The target is an acylphosphatase from Micrococcaceae: MSPHYIGTMADAADHDAGQDVRLRARVEGVVQAVGFRYWTVRKAEELSLTGTVRNEDDGTVAVVVEGPQSVVLEFRRWLGSDDAPGRVDHVEESVSPATGEFSSFDVVY

The starting binder is a nanobody (VHH): QLQLVESGGGLVQAGGSMRLSCAASRNVSSYIVGWHRQAPGKQRELVAKVFEEHPLYADSVKGRFTISRDNTKNTVYLQMNSLKVEDTAVYYCAAKEKRPTDTYWGQGTQVTVSS

Structure prediction before any mutation:
Amino acid sequence: MSPHYIGTMADAADHDAGQDVRLRARVEGVVQAVGFRYWTVRKAEELSLTGTVRNEDDGTVAVVVEGPQSVVLEFRRWLGSDDAPGRVDHVEESVSPATGEFSSFDVVY
Amino acid sequence: QLQLVESGGGLVQAGGSMRLSCAASRNVSSYIVGWHRQAPGKQRELVAKVFEEHPLYADSVKGRFTISRDNTKNTVYLQMNSLKVEDTAVYYCAAKEKRPTDTYWGQGTQVTVSS
Repeated sequence: MSPHYIGTMADAADHDAGQDVRLRARVEGVVQAVGFRYWTVRKAEELSLTGTVRNEDDGTVAVVVEGPQSVVLEFRRWLGSDDAPGRVDHVEESVSPATGEFSSFDVVY
Repeated sequence: QLQLVESGGGLVQAGGSMRLSCAASRNVSSYIVGWHRQAPGKQRELVAKVFEEHPLYADSVKGRFTISRDNTKNTVYLQMNSLKVEDTAVYYCAAKEKRPTDTYWGQGTQVTVSS
């Protein structure tokens, strides 16, 4: 575990509201072939978040987002909401300090 | 300023079909465009939206409604099939740039589905 690991979004909300964070999420459910990746890009752009989204061979979607903690929390709440595509059954997530490595939010392959 | 004007609403029997149109005053190819509706006493809700060629539909209309657009005519369409009484609402066209900006709304067009 990196010395900068924070835990889950619930842990991050308690830790430091002023610091940019990275959310890494593995999204399970009916989430491929339902427009999930493209609408995730739209939501991240709406919130001015950076990062990536990718389909995985096991049927899950891998998401990495970086930005202010409160905004990343809003993004996390959007996953599986009525405004998002697909049916999200589970999200395996971890939060760490943002690296700043992304300049945009993109689909990767 | 972007202007949106809806047309095509009216009275229709349950099980029937109707097509709504939304004319935009300029090119909206870079916008998220879509339709929302508001039934009496309810909050405005998303019906369908599209960005580029990727639509998203509310669960209540999936399989019955189709959003499309013709960027050469600056027009957005909603084809509504298998209409139900619960589809009765004022339907609003909306357009929003992909980054946070104001949402542009049309004036709305009434759709009434009778049983």

The site combines a helical face, carrying target Y38, W39, R42, E45 and E46, with a loop running from D82 to P85. Binder I32 in CDR1 and K49, F51 and L56 in CDR2 gather around target W39, while binder H54 rests against target Y38. CDR3 meets the acidic end of the helix through binder K96 and K98. Numbering is sequential along each chain and follows no antibody scheme. All structures and outcomes are computed rather than measured, so every statement about binding is a prediction from a modeled interface.

Each trial makes one or more swaps in the parent, the best design so far. Trial 1 combines H54Y and K98G, and ranks far lower than the start. In the parent, H54 lies against target Y38, while K98 touches target R42 and E45 and makes a backbone hydrogen bond to R42. The variant cannot be placed reliably on the target. Tyrosine adds bulk and glycine removes a long, charged side chain, so either could be responsible.

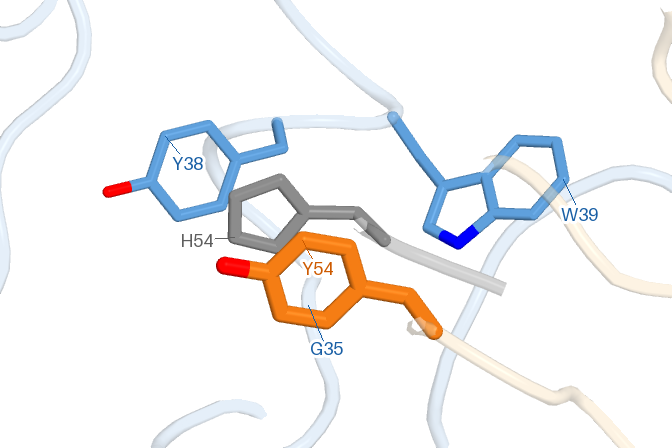
H54Y beside target G35, Y38 and W39, with the old side chain gray, the new one orange and target residues blue. Throughout, dashed lines are the polar contacts of just the one model drawn; the text follows the consensus of the predictions, so the two can differ.

Trial 2 makes F51M, and computed binding goes down sharply. The parent's phenylalanine sits against target W39, and no dependable pose emerges with methionine. Both are hydrophobic, which suggests that this spot needs the shape of a flat, rigid ring.

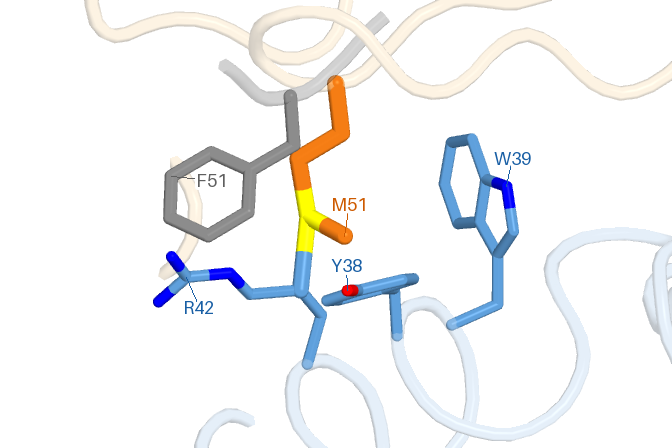
F51M near target Y38, W39 and R42.

Trial 3, P100S, ranks far higher. Proline and serine both only graze target E46, but nearby binder K98 gains a hydrogen bond between its backbone and that of E46. Proline restricts backbone geometry, so replacing it may let CDR3 settle against the helix. P100S is carried forward into the new parent.

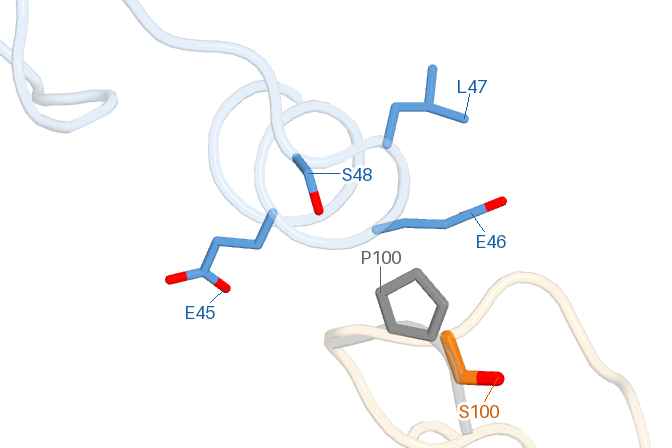
P100S with target E45, E46, L47 and S48.

With H54Y and E97L, trial 4 ranks far below this parent and yields no trustworthy pose. Binder E97 has no consistent contact with the target, whereas H54 leans on target Y38. That makes H54Y the more obvious suspect, although E97L could alter the shape of CDR3.

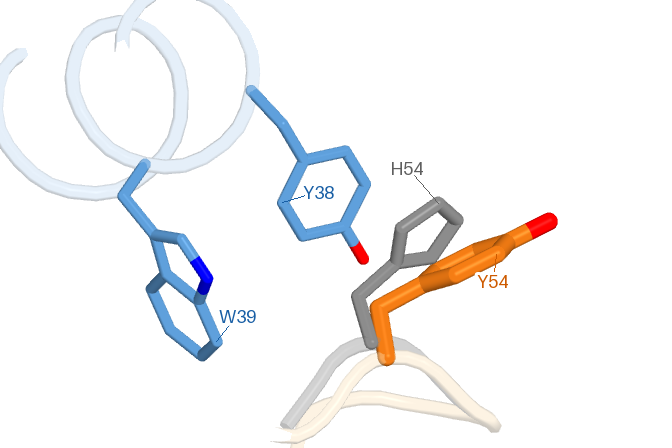
H54Y overlaid on the parent's pose, beside target Y38 and W39.

Trial 5 pairs E52F with R99K, and computed binding drops steeply. In the parent, E52 hydrogen-bonds to target Y38 and R99 only brushes target E45 and E46. The variant's placement is uncertain. Lysine keeps the charge at 99, while a phenylalanine side chain cannot form a comparable hydrogen bond, so E52F seems the likelier cause.

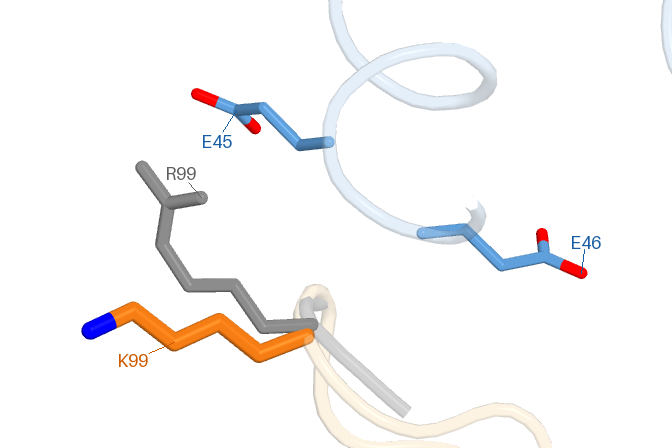
R99K overlaid on the parent's pose, near target E45 and E46.

Trial 6 introduces V50I and H54F, and ranks much lower. Binder V50 makes only glancing contact with target W39, and H54 lies against target Y38. Phenylalanine keeps a ring at 54 but lacks histidine's polar nitrogens, while isoleucine adds bulk at 50. Without a reliable pose, the contacts cannot show which matters.

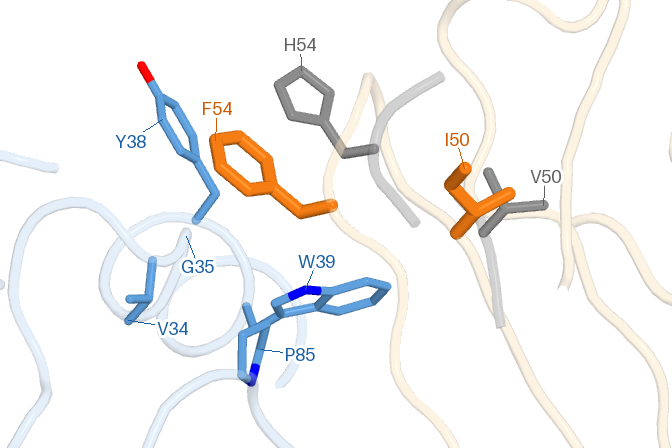
H54F and V50I among target V34, G35, Y38, W39 and P85.

In trial 7, E52Q and K96G send computed binding far down. The parent's E52 bonds to target Y38, and its K96 forms a salt bridge with target E46. The variant has no clear pose. Glutamine can still hydrogen-bond in principle, but glycine cannot make a salt bridge and may also loosen the loop.

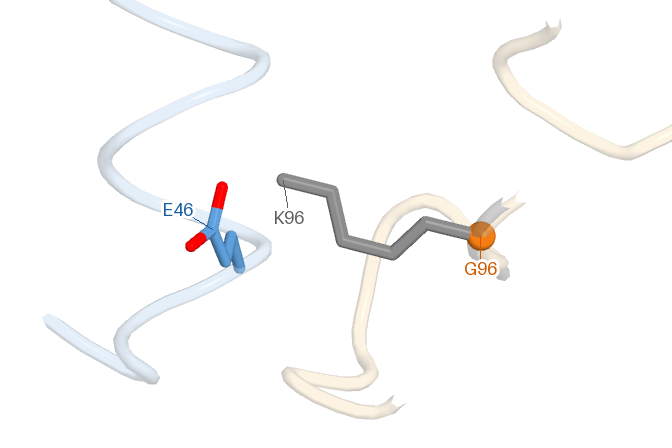
K96G superimposed on the parent's pose, facing target E46.

Trial 8 tests K49F alone, which ranks far lower. The lysine lies along target W39, forms a salt bridge with target D83 and hydrogen-bonds to the D83 backbone. Phenylalanine could plausibly sit beside a tryptophan but offers neither polar interaction, which may explain why no convincing complex emerges.

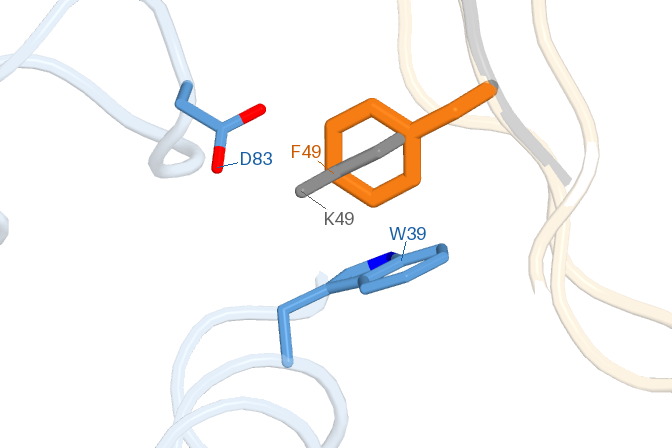
K49F superimposed on the parent's pose, with target W39 and D83.

Trial 9 combines E52K and K98G, and computed binding goes down by a wide margin. E52K reverses the charge of the residue that bonds to target Y38. K98G removes a side chain that, in this parent, forms a salt bridge with target E45, and its flexibility may also disturb the backbone bond to target E46. The variant's position is unresolved, and both swaps may contribute.

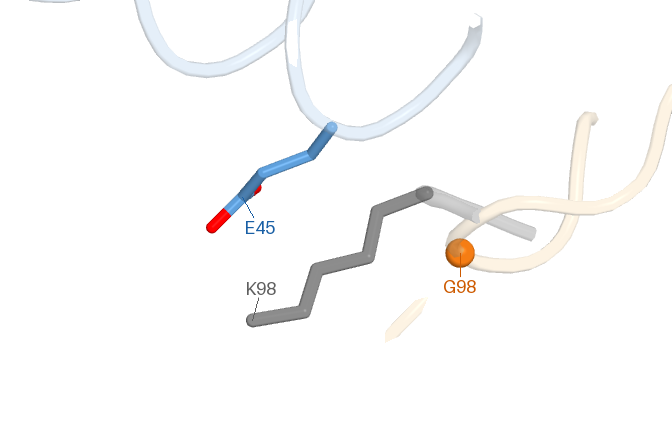
K98G overlaid on the parent's pose, next to target E45.

F51H and H54D make up trial 10, which ranks far lower. Binder F51 contacts target W39 and R42 and makes a backbone hydrogen bond to target Y38, the residue that H54 rests on. Both replacements are smaller and more polar, probably a poor match for this aromatic patch, though there is no firm pose to confirm it.

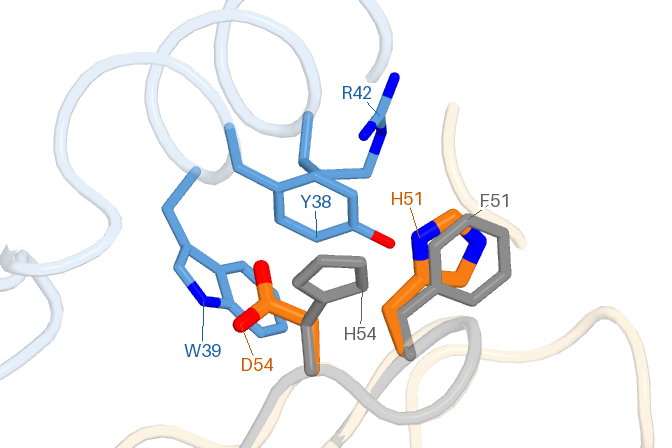
F51H and H54D overlaid on the parent's pose, with target Y38, W39 and R42.

Trial 11 makes K49L, and computed binding falls heavily, leaving no reliable pose. Leucine offers hydrocarbon surface for target W39 but no charge for target D83. Since aromatic and aliphatic replacements both fare badly, the lysine's charged tip is probably what they lack.

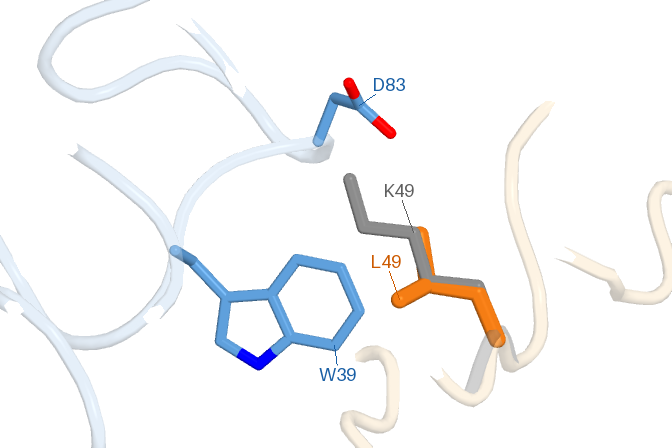
K49L superimposed on the parent's pose, near target W39 and D83.

Trial 12, with V50M and H54L, ranks much lower. Methionine lengthens a side chain that hardly reaches target W39, and leucine removes the ring that meets target Y38. The complex is too uncertain to show new contacts, and this pair alone cannot separate the effects.

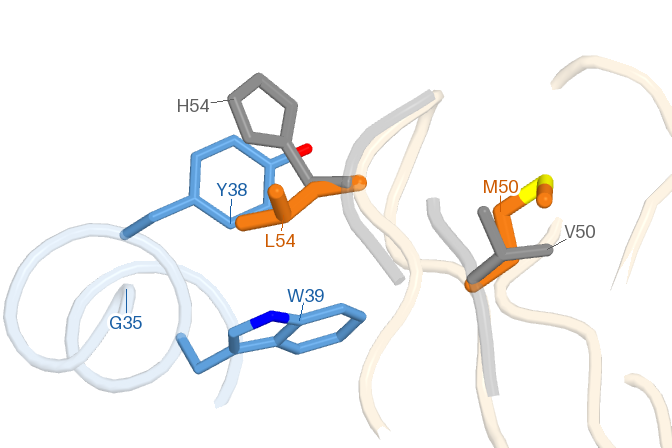
H54L and V50M overlaid on the parent's pose, beside target G35, Y38 and W39.

Trial 13 takes H54L by itself, and it too ranks far lower, again without a settled pose. This swap is therefore enough to cause a large loss, while the effect of V50M remains unknown. Histidine's flat shape or its polarity seems to suit target Y38 in a way that a branched hydrocarbon does not.

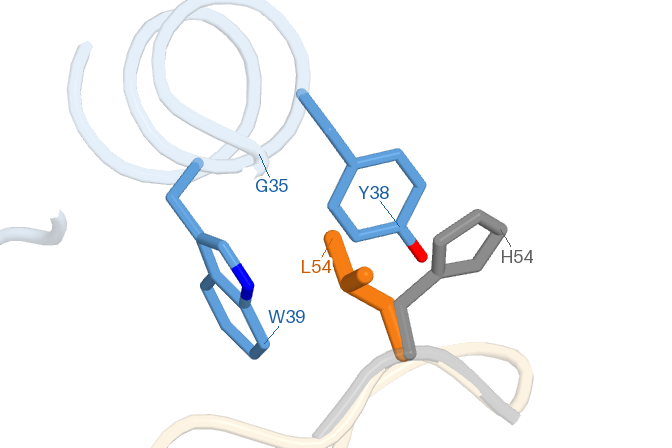
H54L overlaid on the parent's pose, with target G35, Y38 and W39.

For F51Y and L56F in trial 14, computed binding goes down sharply. Both parent residues touch target W39, with F51 also reaching target R42 and L56 reaching target A84 and P85. Each swap adds bulk, so crowding around the tryptophan is a reasonable guess, but the variant cannot be positioned well enough to tell.

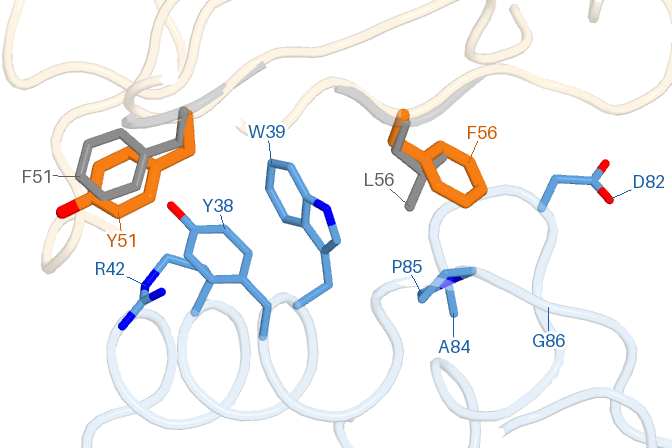
L56F and F51Y on the parent's pose, among target Y38, W39, R42, D82, A84, P85 and G86.

Trial 15 pairs K96R with T101R, and ranks far higher. R96 keeps the lysine's contact and salt bridge with target E46. Where T101 touches only E46, R101 also lies against target L47 and forms a salt bridge with target E74. Elsewhere, binder I32 gains contact with target R42, and binder R99 with target E45. Arginine's long reach and positive charge appear to suit this acidic surface, though neither swap is tested alone. Both are carried forward alongside P100S.

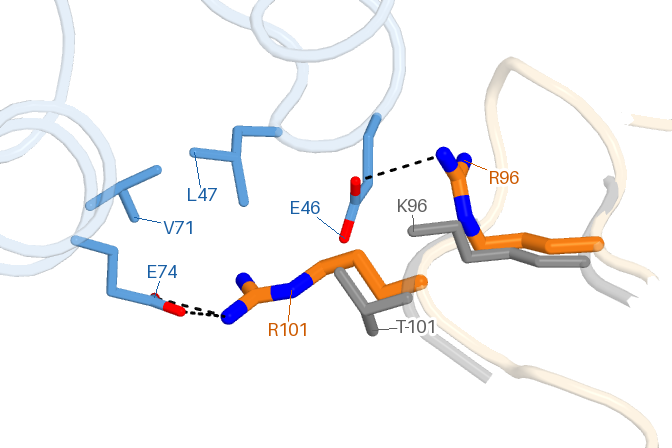
T101R and K96R with target E46, L47, V71 and E74.

Trial 16 brings in H54F and P55W, and ranks far below the updated parent. H54F changes the ring against target Y38, while P55W puts a very large side chain where proline only skims target W39. No dependable pose results. Altered packing or a change in the CDR2 backbone could account for the loss.

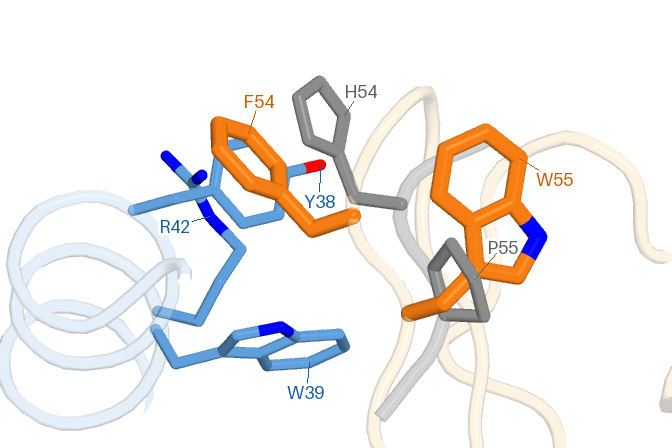
H54F and P55W superimposed on the parent's pose, near target Y38, W39 and R42.

In trial 17, R96I takes computed binding down steeply. Arginine forms a salt bridge with target E46, which the short, uncharged isoleucine cannot do, and the variant has no clear placement. Lysine makes the same bridge in earlier parents, so a long, positive side chain appears to be what this position needs.

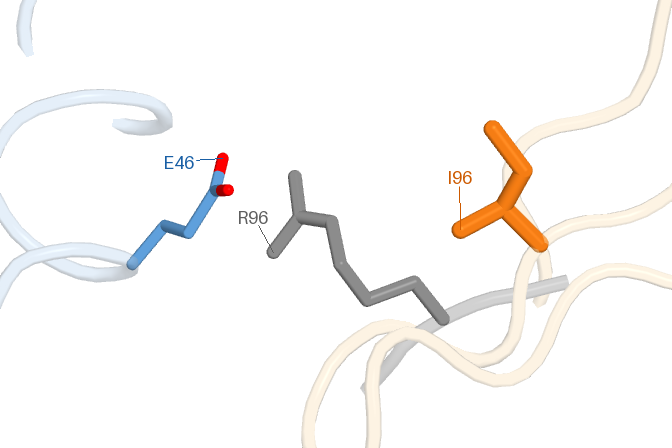
R96I opposite target E46.

Trial 18 combines E52I and K98Y, and ranks much lower. Isoleucine has no polar group to bond with target Y38, and tyrosine lacks the charge that pairs K98 with target E45. Either loss could explain the result, and the modeled complex is too uncertain to distinguish them.

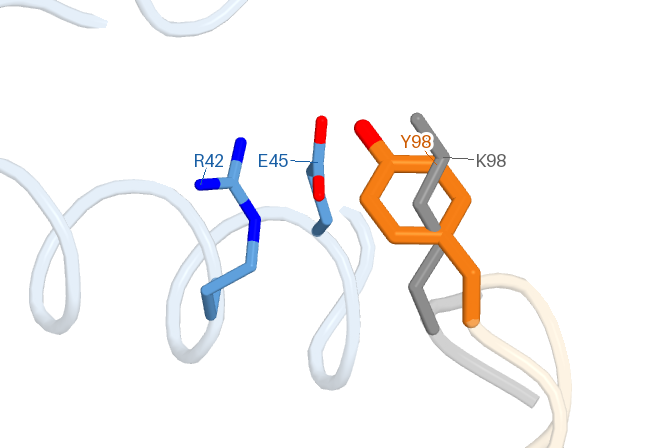
K98Y overlaid on the parent's pose, beside target R42 and E45.

The best design overall carries K96R, P100S and T101R. It ranks far higher than the start, and its interface is predicted with confidence.

Its sequence is: QLQLVESGGGLVQAGGSMRLSCAASRNVSSYIVGWHRQAPGKQRELVAKVFEEHPLYADSVKGRFTISRDNTKNTVYLQMNSLKVEDTAVYYCAAREKRSRDTYWGQGTQVTVSS

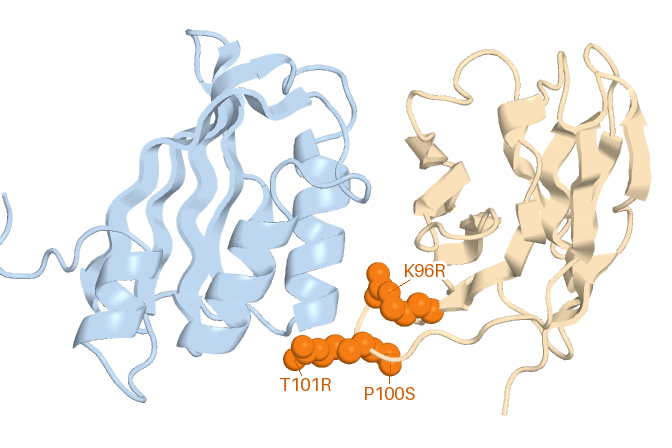
The whole final complex, with the target pale blue, the binder pale orange and side chains that differ from the start as orange spheres.

Around target Y38 and W39, the predictions favor keeping CDR2 as it is. The clearest evidence, from single swaps, supports a lysine at binder 49 to span target W39 and D83, a phenyl ring at 51 against W39, and a histidine at 54 against Y38. The modeled contacts also support a hydrogen-bonding glutamate at 52 and aliphatic side chains at 32 and 56. Those preferences are less certain, since 52 and 56 change only in paired swaps and 32 is never varied.

On the acidic side of the site, the predictions favor long, positive side chains in CDR3. Binder R96 pairs with target E46, binder K98 and R99 with target E45, and binder R101 with target E74. Serine is preferred to proline at 100, probably because it lets the loop backbone meet the helix. The changes to avoid, by these predictions, are trading the salt-bridging residues for glycine or hydrophobic side chains, and reshaping the close fit around target Y38 and W39, where even conservative-looking swaps rank far lower.